# Reshaping a Nanobody Against a DUF4404 Protein

The binder covered two helical stretches on the surface of a DUF4404 domain-containing protein from Burkholderiales. One carried several acidic side chains, the other was flanked by arginines, and both offered alanines and larger nonpolar residues for packing. All structures and binding outcomes described here came from computational prediction, not from measurement.

Target sequence: MDATELKTLLQRLKNELESGQPVAPELKALLQDLDRDIQQALEAQPSPAGNEKAPSEDEASLNARAQAIEARFSTDHPYLASTLRDVLDTLGKMGI

Starting nanobody: QVQLQESGGGLVQAGGSLRLSCAASGRTSSILAMGWYRQAPGKERELVATITSRDHIEYADSVRGRFTIARDNAKNTVYLQMNSLNPEDTAVYYCNAITLNEEYTTLEDYWGQGTQVTVSS

Residues are numbered sequentially along each chain, not by an antibody scheme. At the outset, the binder's framework and CDR2 loop lay against the target's first stretch, Pro25 to Asp37, while CDR3 reached across to the second, Ala64 to Arg72. Each mutant was built on and compared with the template, the best design so far.

## 1. Positions 50 and 98

With asparagine in place of Thr50 and leucine in place of Ile98, the prediction was essentially no change in binding. In CDR2, Asn50 rested against the target's Glu26 as threonine had. In CDR3, Leu98 kept isoleucine's contact with the target's Leu30 but lost Glu26. Added packing by the binder's Leu32, Thr52 and Leu100 may have compensated. Neither change was kept.

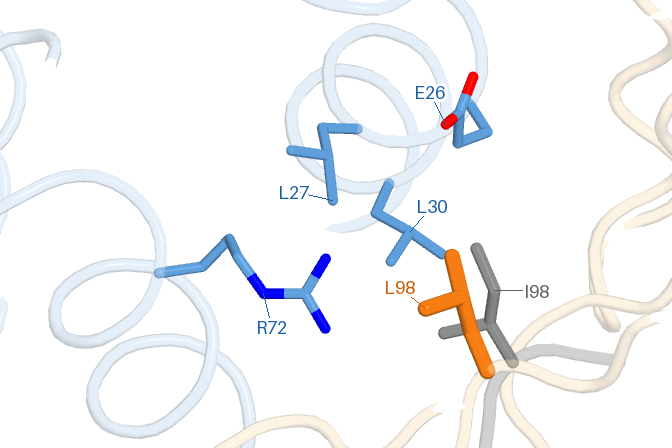
Leucine in place of Ile98 near Glu26 and Leu30, with the old side chain gray, the new one orange and target residues blue. These views use one predicted model apiece and draw its polar contacts as dashes; some don't hold up in repeat predictions, and the text doesn't count them.

## 2. Position 107

For tyrosine in place of Leu107, the model indicated impaired binding. This CDR3 leucine packed against the target's Ala68, Ile69 and Arg72, with a backbone hydrogen bond to the arginine. Tyrosine preserved all of this and also reached the target's Leu30, so the contacts did not explain the loss. Leucine stayed.

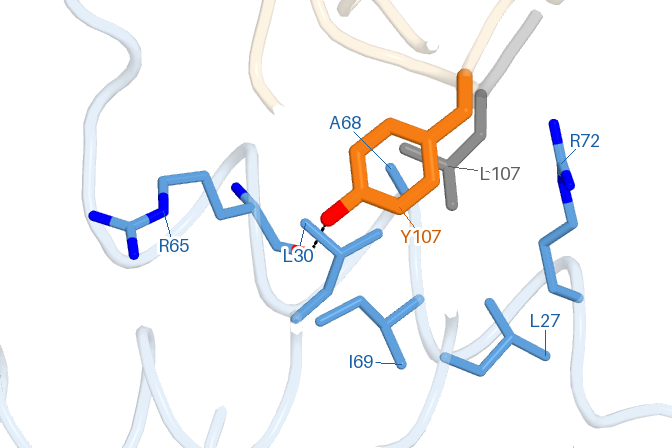
Tyrosine in place of Leu107, with the target's Leu30, Ala68, Ile69 and Arg72.

## 3. Position 108

Putting lysine in place of Glu108 left predicted binding about where it was. The CDR3 glutamate only grazed the target's Arg72, and lysine found no lasting partner. The position was probably too peripheral for a charge reversal to matter, and the template was retained.

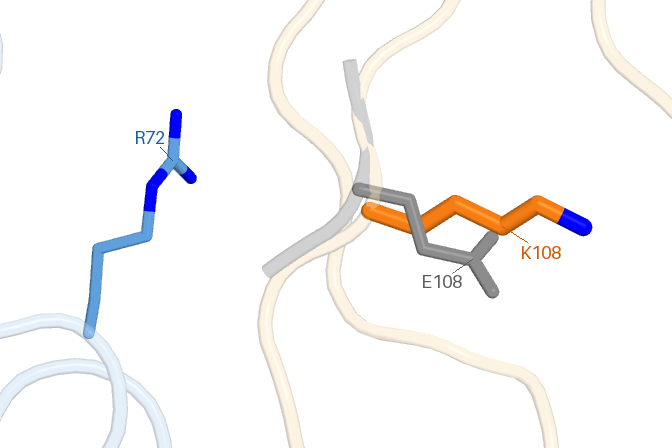
Lysine in place of Glu108, with the target's Arg72.

## 4. Position 32

The sequence containing phenylalanine in place of Leu32 was predicted to bind more loosely. In CDR1, leucine had brushed the target's Leu30, whereas the ring lay against the target's Arg65. The backbone hydrogen bond from binder Leu107 to target Arg72 disappeared, suggesting that the extra bulk disturbed CDR3. The change was dropped.

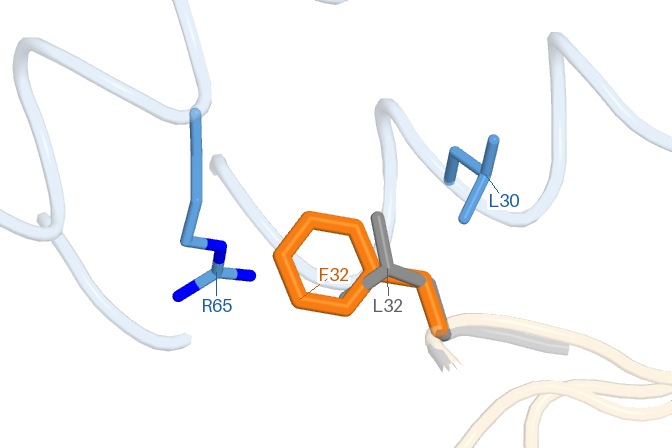
Phenylalanine in place of Leu32, with the target's Leu30 and Arg65.

## 5. Position 52

Next to the template, the mutant with isoleucine in place of Thr52 was expected to bind far worse. This CDR2 threonine packed against the target's Ala29 and Asp33 and hydrogen-bonded to the aspartate. The mutant could not be docked reliably, perhaps because isoleucine both removed the hydroxyl and added bulk. It was set aside.

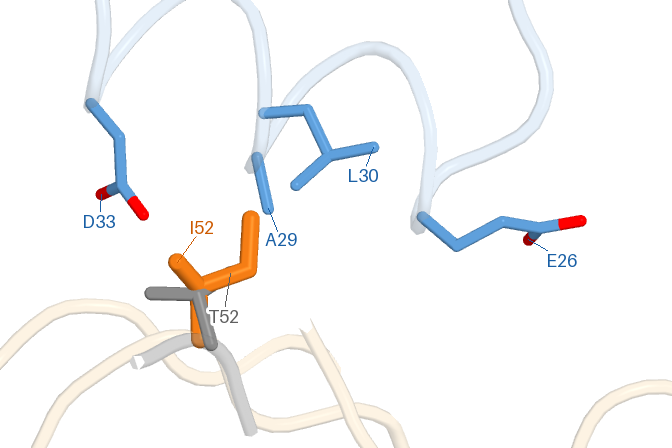
Isoleucine in place of Thr52, laid onto the template's pose, with the target's Ala29, Leu30 and Asp33.

## 6. Position 53

With valine in place of Ser53, the computed result was a large loss of binding. Serine made only glancing contact with the target's Asp33, too little to explain why the mutant had no dependable placement. A branched, nonpolar side chain may have distorted the CDR2 turn. Serine remained.

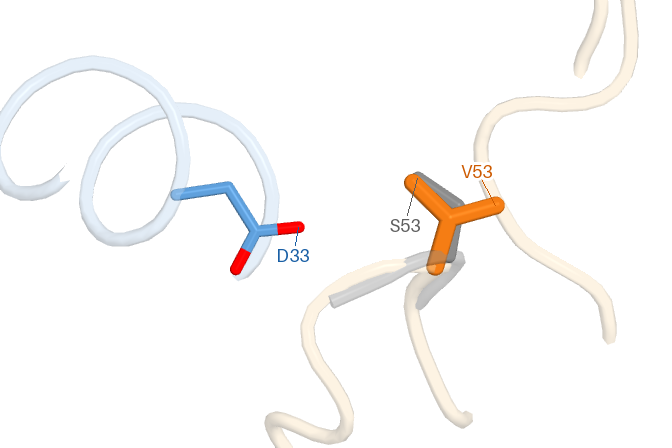
Valine in place of Ser53, laid onto the template's pose, with the target's Asp33.

## 7. Position 52

Modelling valine in place of Thr52 gave impaired binding. Valine nearly matches threonine in shape, and it packed against the target's Ala29, Leu30 and Asp33, but it could not hydrogen-bond to the aspartate. The comparison pointed to the hydroxyl as the valuable feature, and threonine was kept.

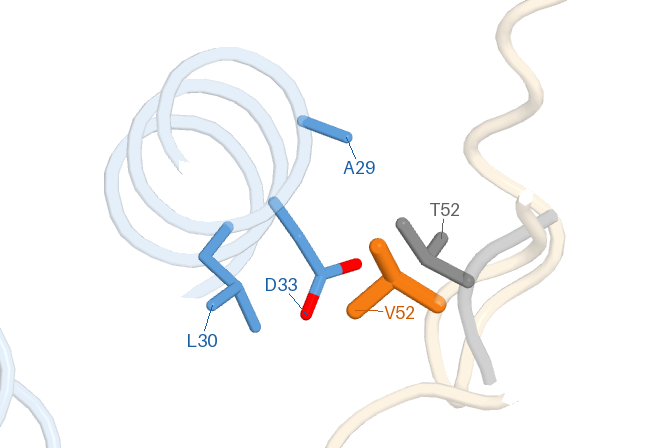
Valine in place of Thr52, with the target's Ala29, Leu30 and Asp33.

## 8. Positions 104 and 107

Introducing asparagine in place of Tyr104 and tyrosine in place of Leu107 left expected binding much the same. Asn104 gave up tyrosine's packing on the target's Ala64, which the binder's Leu100 and Thr105 now touched. Tyr107 made the same contacts as in mutant 2. Since it had been unfavorable alone, the change at 104 apparently offset it, perhaps by letting CDR3 resettle. The template stood.

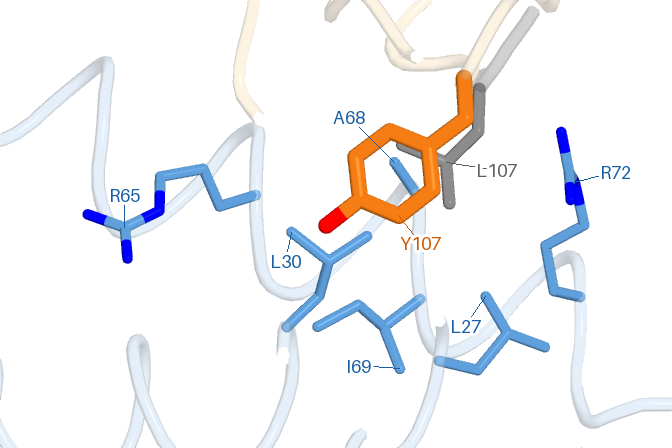
Tyrosine in place of Leu107, with the target's Leu30, Arg65, Ala68, Ile69 and Arg72.

## 9. Positions 56 and 58

The sequence containing threonine in place of His56 and tyrosine in place of Glu58 was predicted to bind more tightly. Histidine had packed on the target's Ala29 and Gln32 and hydrogen-bonded to the glutamine. Threonine kept Ala29 and bonded to the target's Asp33 instead. Tyr58, like glutamate, lay on the target's Pro25, but aromatic faces generally suit proline rings well. The binder's Leu100 also gained the target's Ala64. Neither CDR2 change could be credited alone, and both entered the new template.

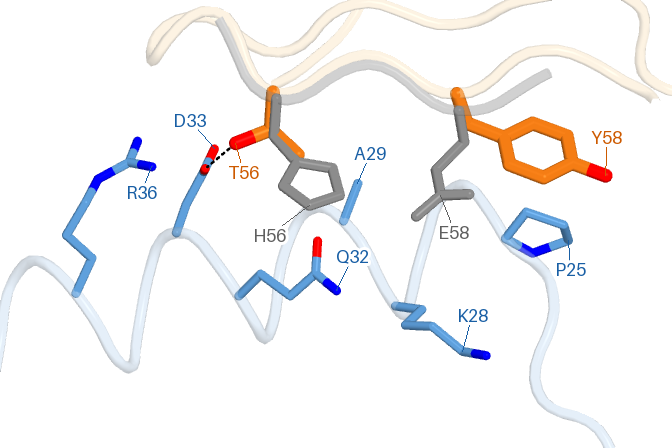
Threonine in place of His56 and tyrosine in place of Glu58, with the target's Pro25, Ala29, Gln32 and Asp33.

## 10. Position 58

Compared with the template, the mutant with phenylalanine in place of Tyr58 bound about equally well in the model. Both rings packed on the target's Pro25, so the tyrosine hydroxyl seemed dispensable. With nothing gained, tyrosine stayed.

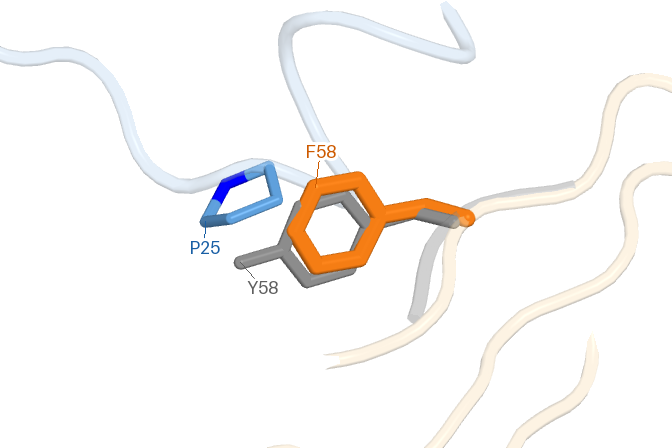
Phenylalanine in place of Tyr58, with the target's Pro25.

## 11. Position 105

With proline in place of Thr105, the prediction was an improvement in binding. Threonine had skimmed the target's Gln67, Ala68 and Ala71, whereas proline packed against Ala64, Gln67 and Ala68. The binder's Tyr104 left Ala64, but its Leu32 and Leu100 gained the target's Leu30 and Arg65, respectively. Proline plausibly stiffened CDR3 while fitting a compact nonpolar ring against the alanines. This mutant became the template.

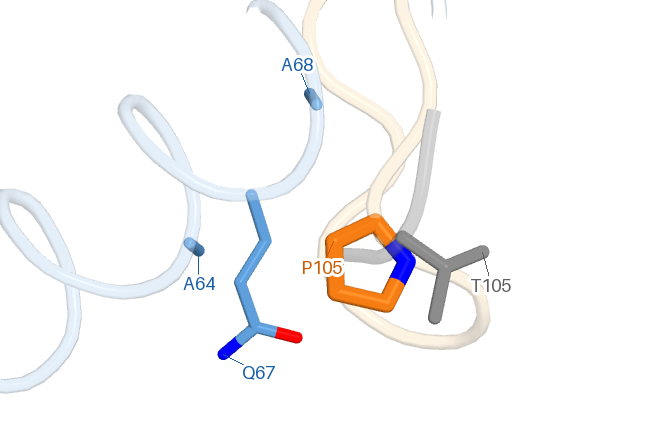
Proline in place of Thr105, with the target's Ala64, Gln67 and Ala68.

## 12. Position 56

For isoleucine in place of Thr56, the model indicated severely impaired binding. In the current template, threonine packed on the target's Ala29 and hydrogen-bonded to both Asp33 and Arg36. Isoleucine's side chain could form neither bond, a likely reason that no convincing complex emerged. The change was discarded.

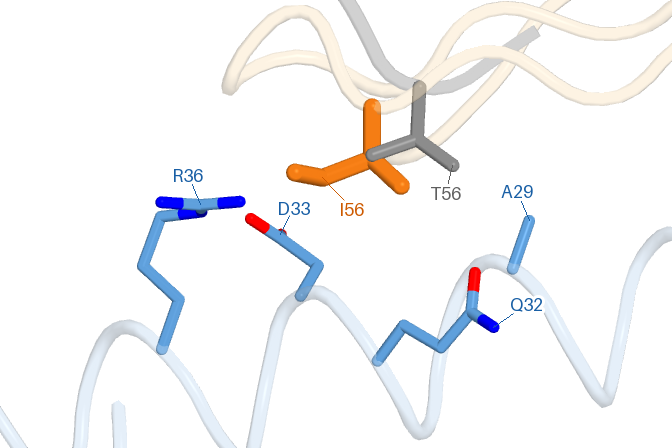
Isoleucine in place of Thr56, laid onto the template's pose, with the target's Ala29, Asp33 and Arg36.

## 13. Position 52

Placing serine in place of Thr52 left predicted binding largely untouched. Serine lost threonine's packing but preserved the hydrogen bond to the target's Asp33. Nearby, the binder's Leu107 took over from Ile98 against the target's Leu30. Together with valine and isoleucine, serine suggested that the hydroxyl mattered more than the methyl group. The template kept threonine.

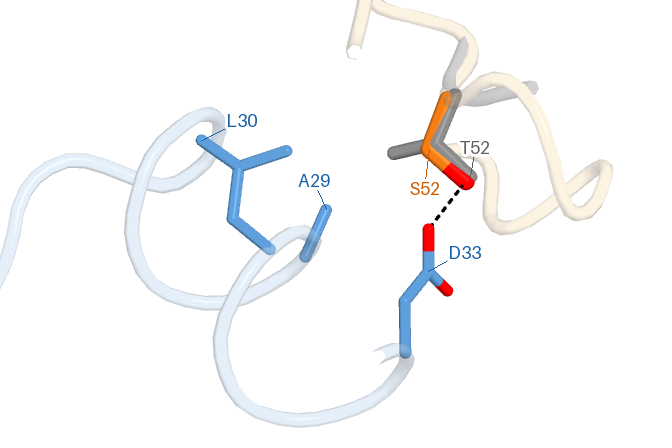
Serine in place of Thr52, with the target's Ala29, Leu30 and Asp33.

## 14. Position 54

The sequence containing aspartate in place of Arg54 was predicted to bind far more loosely. Although close to the target's like-charged Arg65, this CDR2 arginine had packed on Asp33 and formed a salt bridge with Asp37. The mutant adopted a different pose, with Asp54 touching the target's Ala71, hydrogen-bonding to Ser74 and lying near the negative Glu70. Repulsion from the original acidic patch probably drove the move. Arginine was retained.

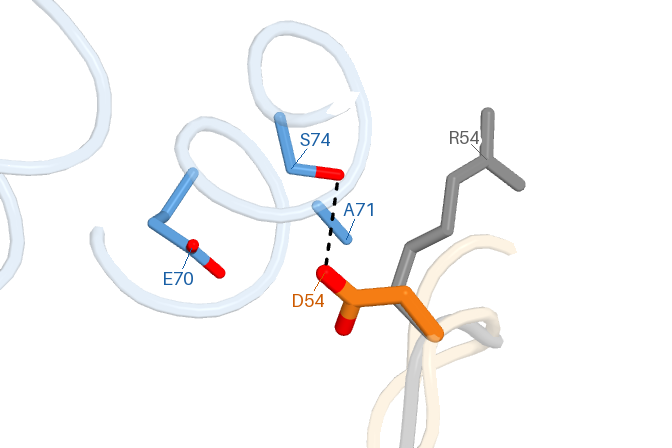
Aspartate in place of Arg54, with the old binder laid onto the new pose beside the target's Glu70, Ala71 and Ser74.

## 15. Positions 58 and 109

Beside the template, the mutant with phenylalanine in place of Tyr58 and glutamate in place of Asp109 was expected to bind about as well. Phenylalanine again covered the target's Pro25. In CDR3, glutamate maintained aspartate's salt bridge with the target's Arg72, which evidently tolerated a longer acidic partner. Neither change was adopted.

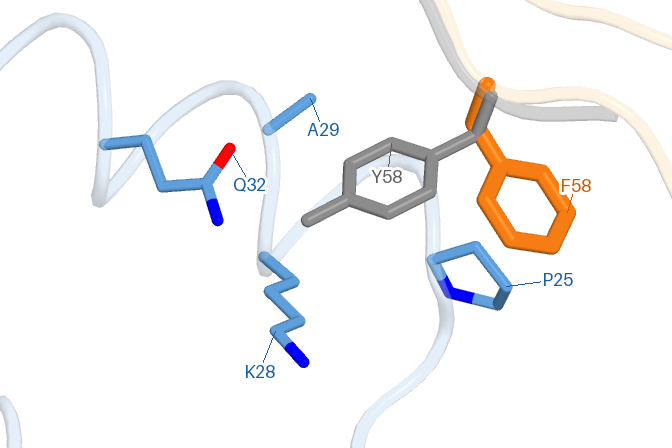
Phenylalanine in place of Tyr58, with the target's Pro25, Lys28, Ala29 and Gln32.

## 16. Positions 58 and 98

With asparagine in place of Tyr58 and glycine in place of Ile98, the computed result was a large loss of binding. Asn58 still touched the target's Pro25 and hydrogen-bonded to its backbone, but lacked an aromatic face. Glycine surrendered isoleucine's packing on the target's Glu26 and Leu30, and the binder's Leu107 traded the target's Ile69 for Leu30. Lost nonpolar surface was a likely cause, though the two changes could not be separated. Both were dropped.

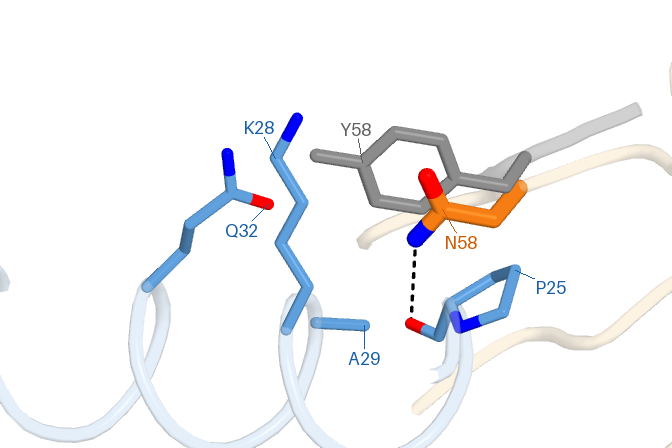
Asparagine in place of Tyr58, with the target's Pro25, Lys28, Ala29 and Gln32.

## What the Target Favored

The best design was mutant 11, carrying Thr56, Tyr58 and Pro105. It was predicted to bind far better than the starting nanobody, although its interface was modelled with only moderate confidence.

Final sequence: QVQLQESGGGLVQAGGSLRLSCAASGRTSSILAMGWYRQAPGKERELVATITSRDTIYYADSVRGRFTIARDNAKNTVYLQMNSLNPEDTAVYYCNAITLNEEYPTLEDYWGQGTQVTVSS

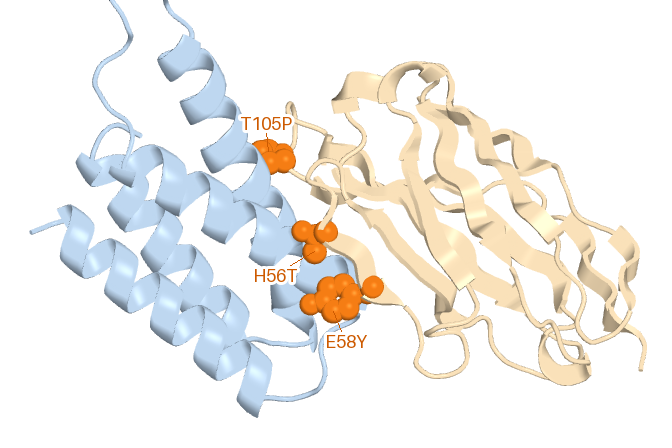
The final complex, with the target pale blue, the binder pale orange and side chains that differ from the start as orange spheres.

Along the target's acidic helix, the predictions favored polar partners in CDR2: threonine or serine at 52 and threonine at 56 for Asp33, and arginine at 54 for Asp37. The framework's Tyr37, never varied, hydrogen-bonded to the target's Glu26.

Elsewhere they favored well-fitted packing: tyrosine or phenylalanine at 58 on the target's Pro25, leucine at 32 and an aliphatic residue at 98 on Leu30, proline at 105 against Ala64 and Ala68, and leucine at 107 against Ile69. Either acidic residue at 109 served the target's Arg72.

They argued against branched nonpolar residues at binder positions 52, 53 and 56, a negative charge at 54, an aromatic ring at 32, tyrosine introduced alone at 107, and stripping the large side chains from 58 and 98 together.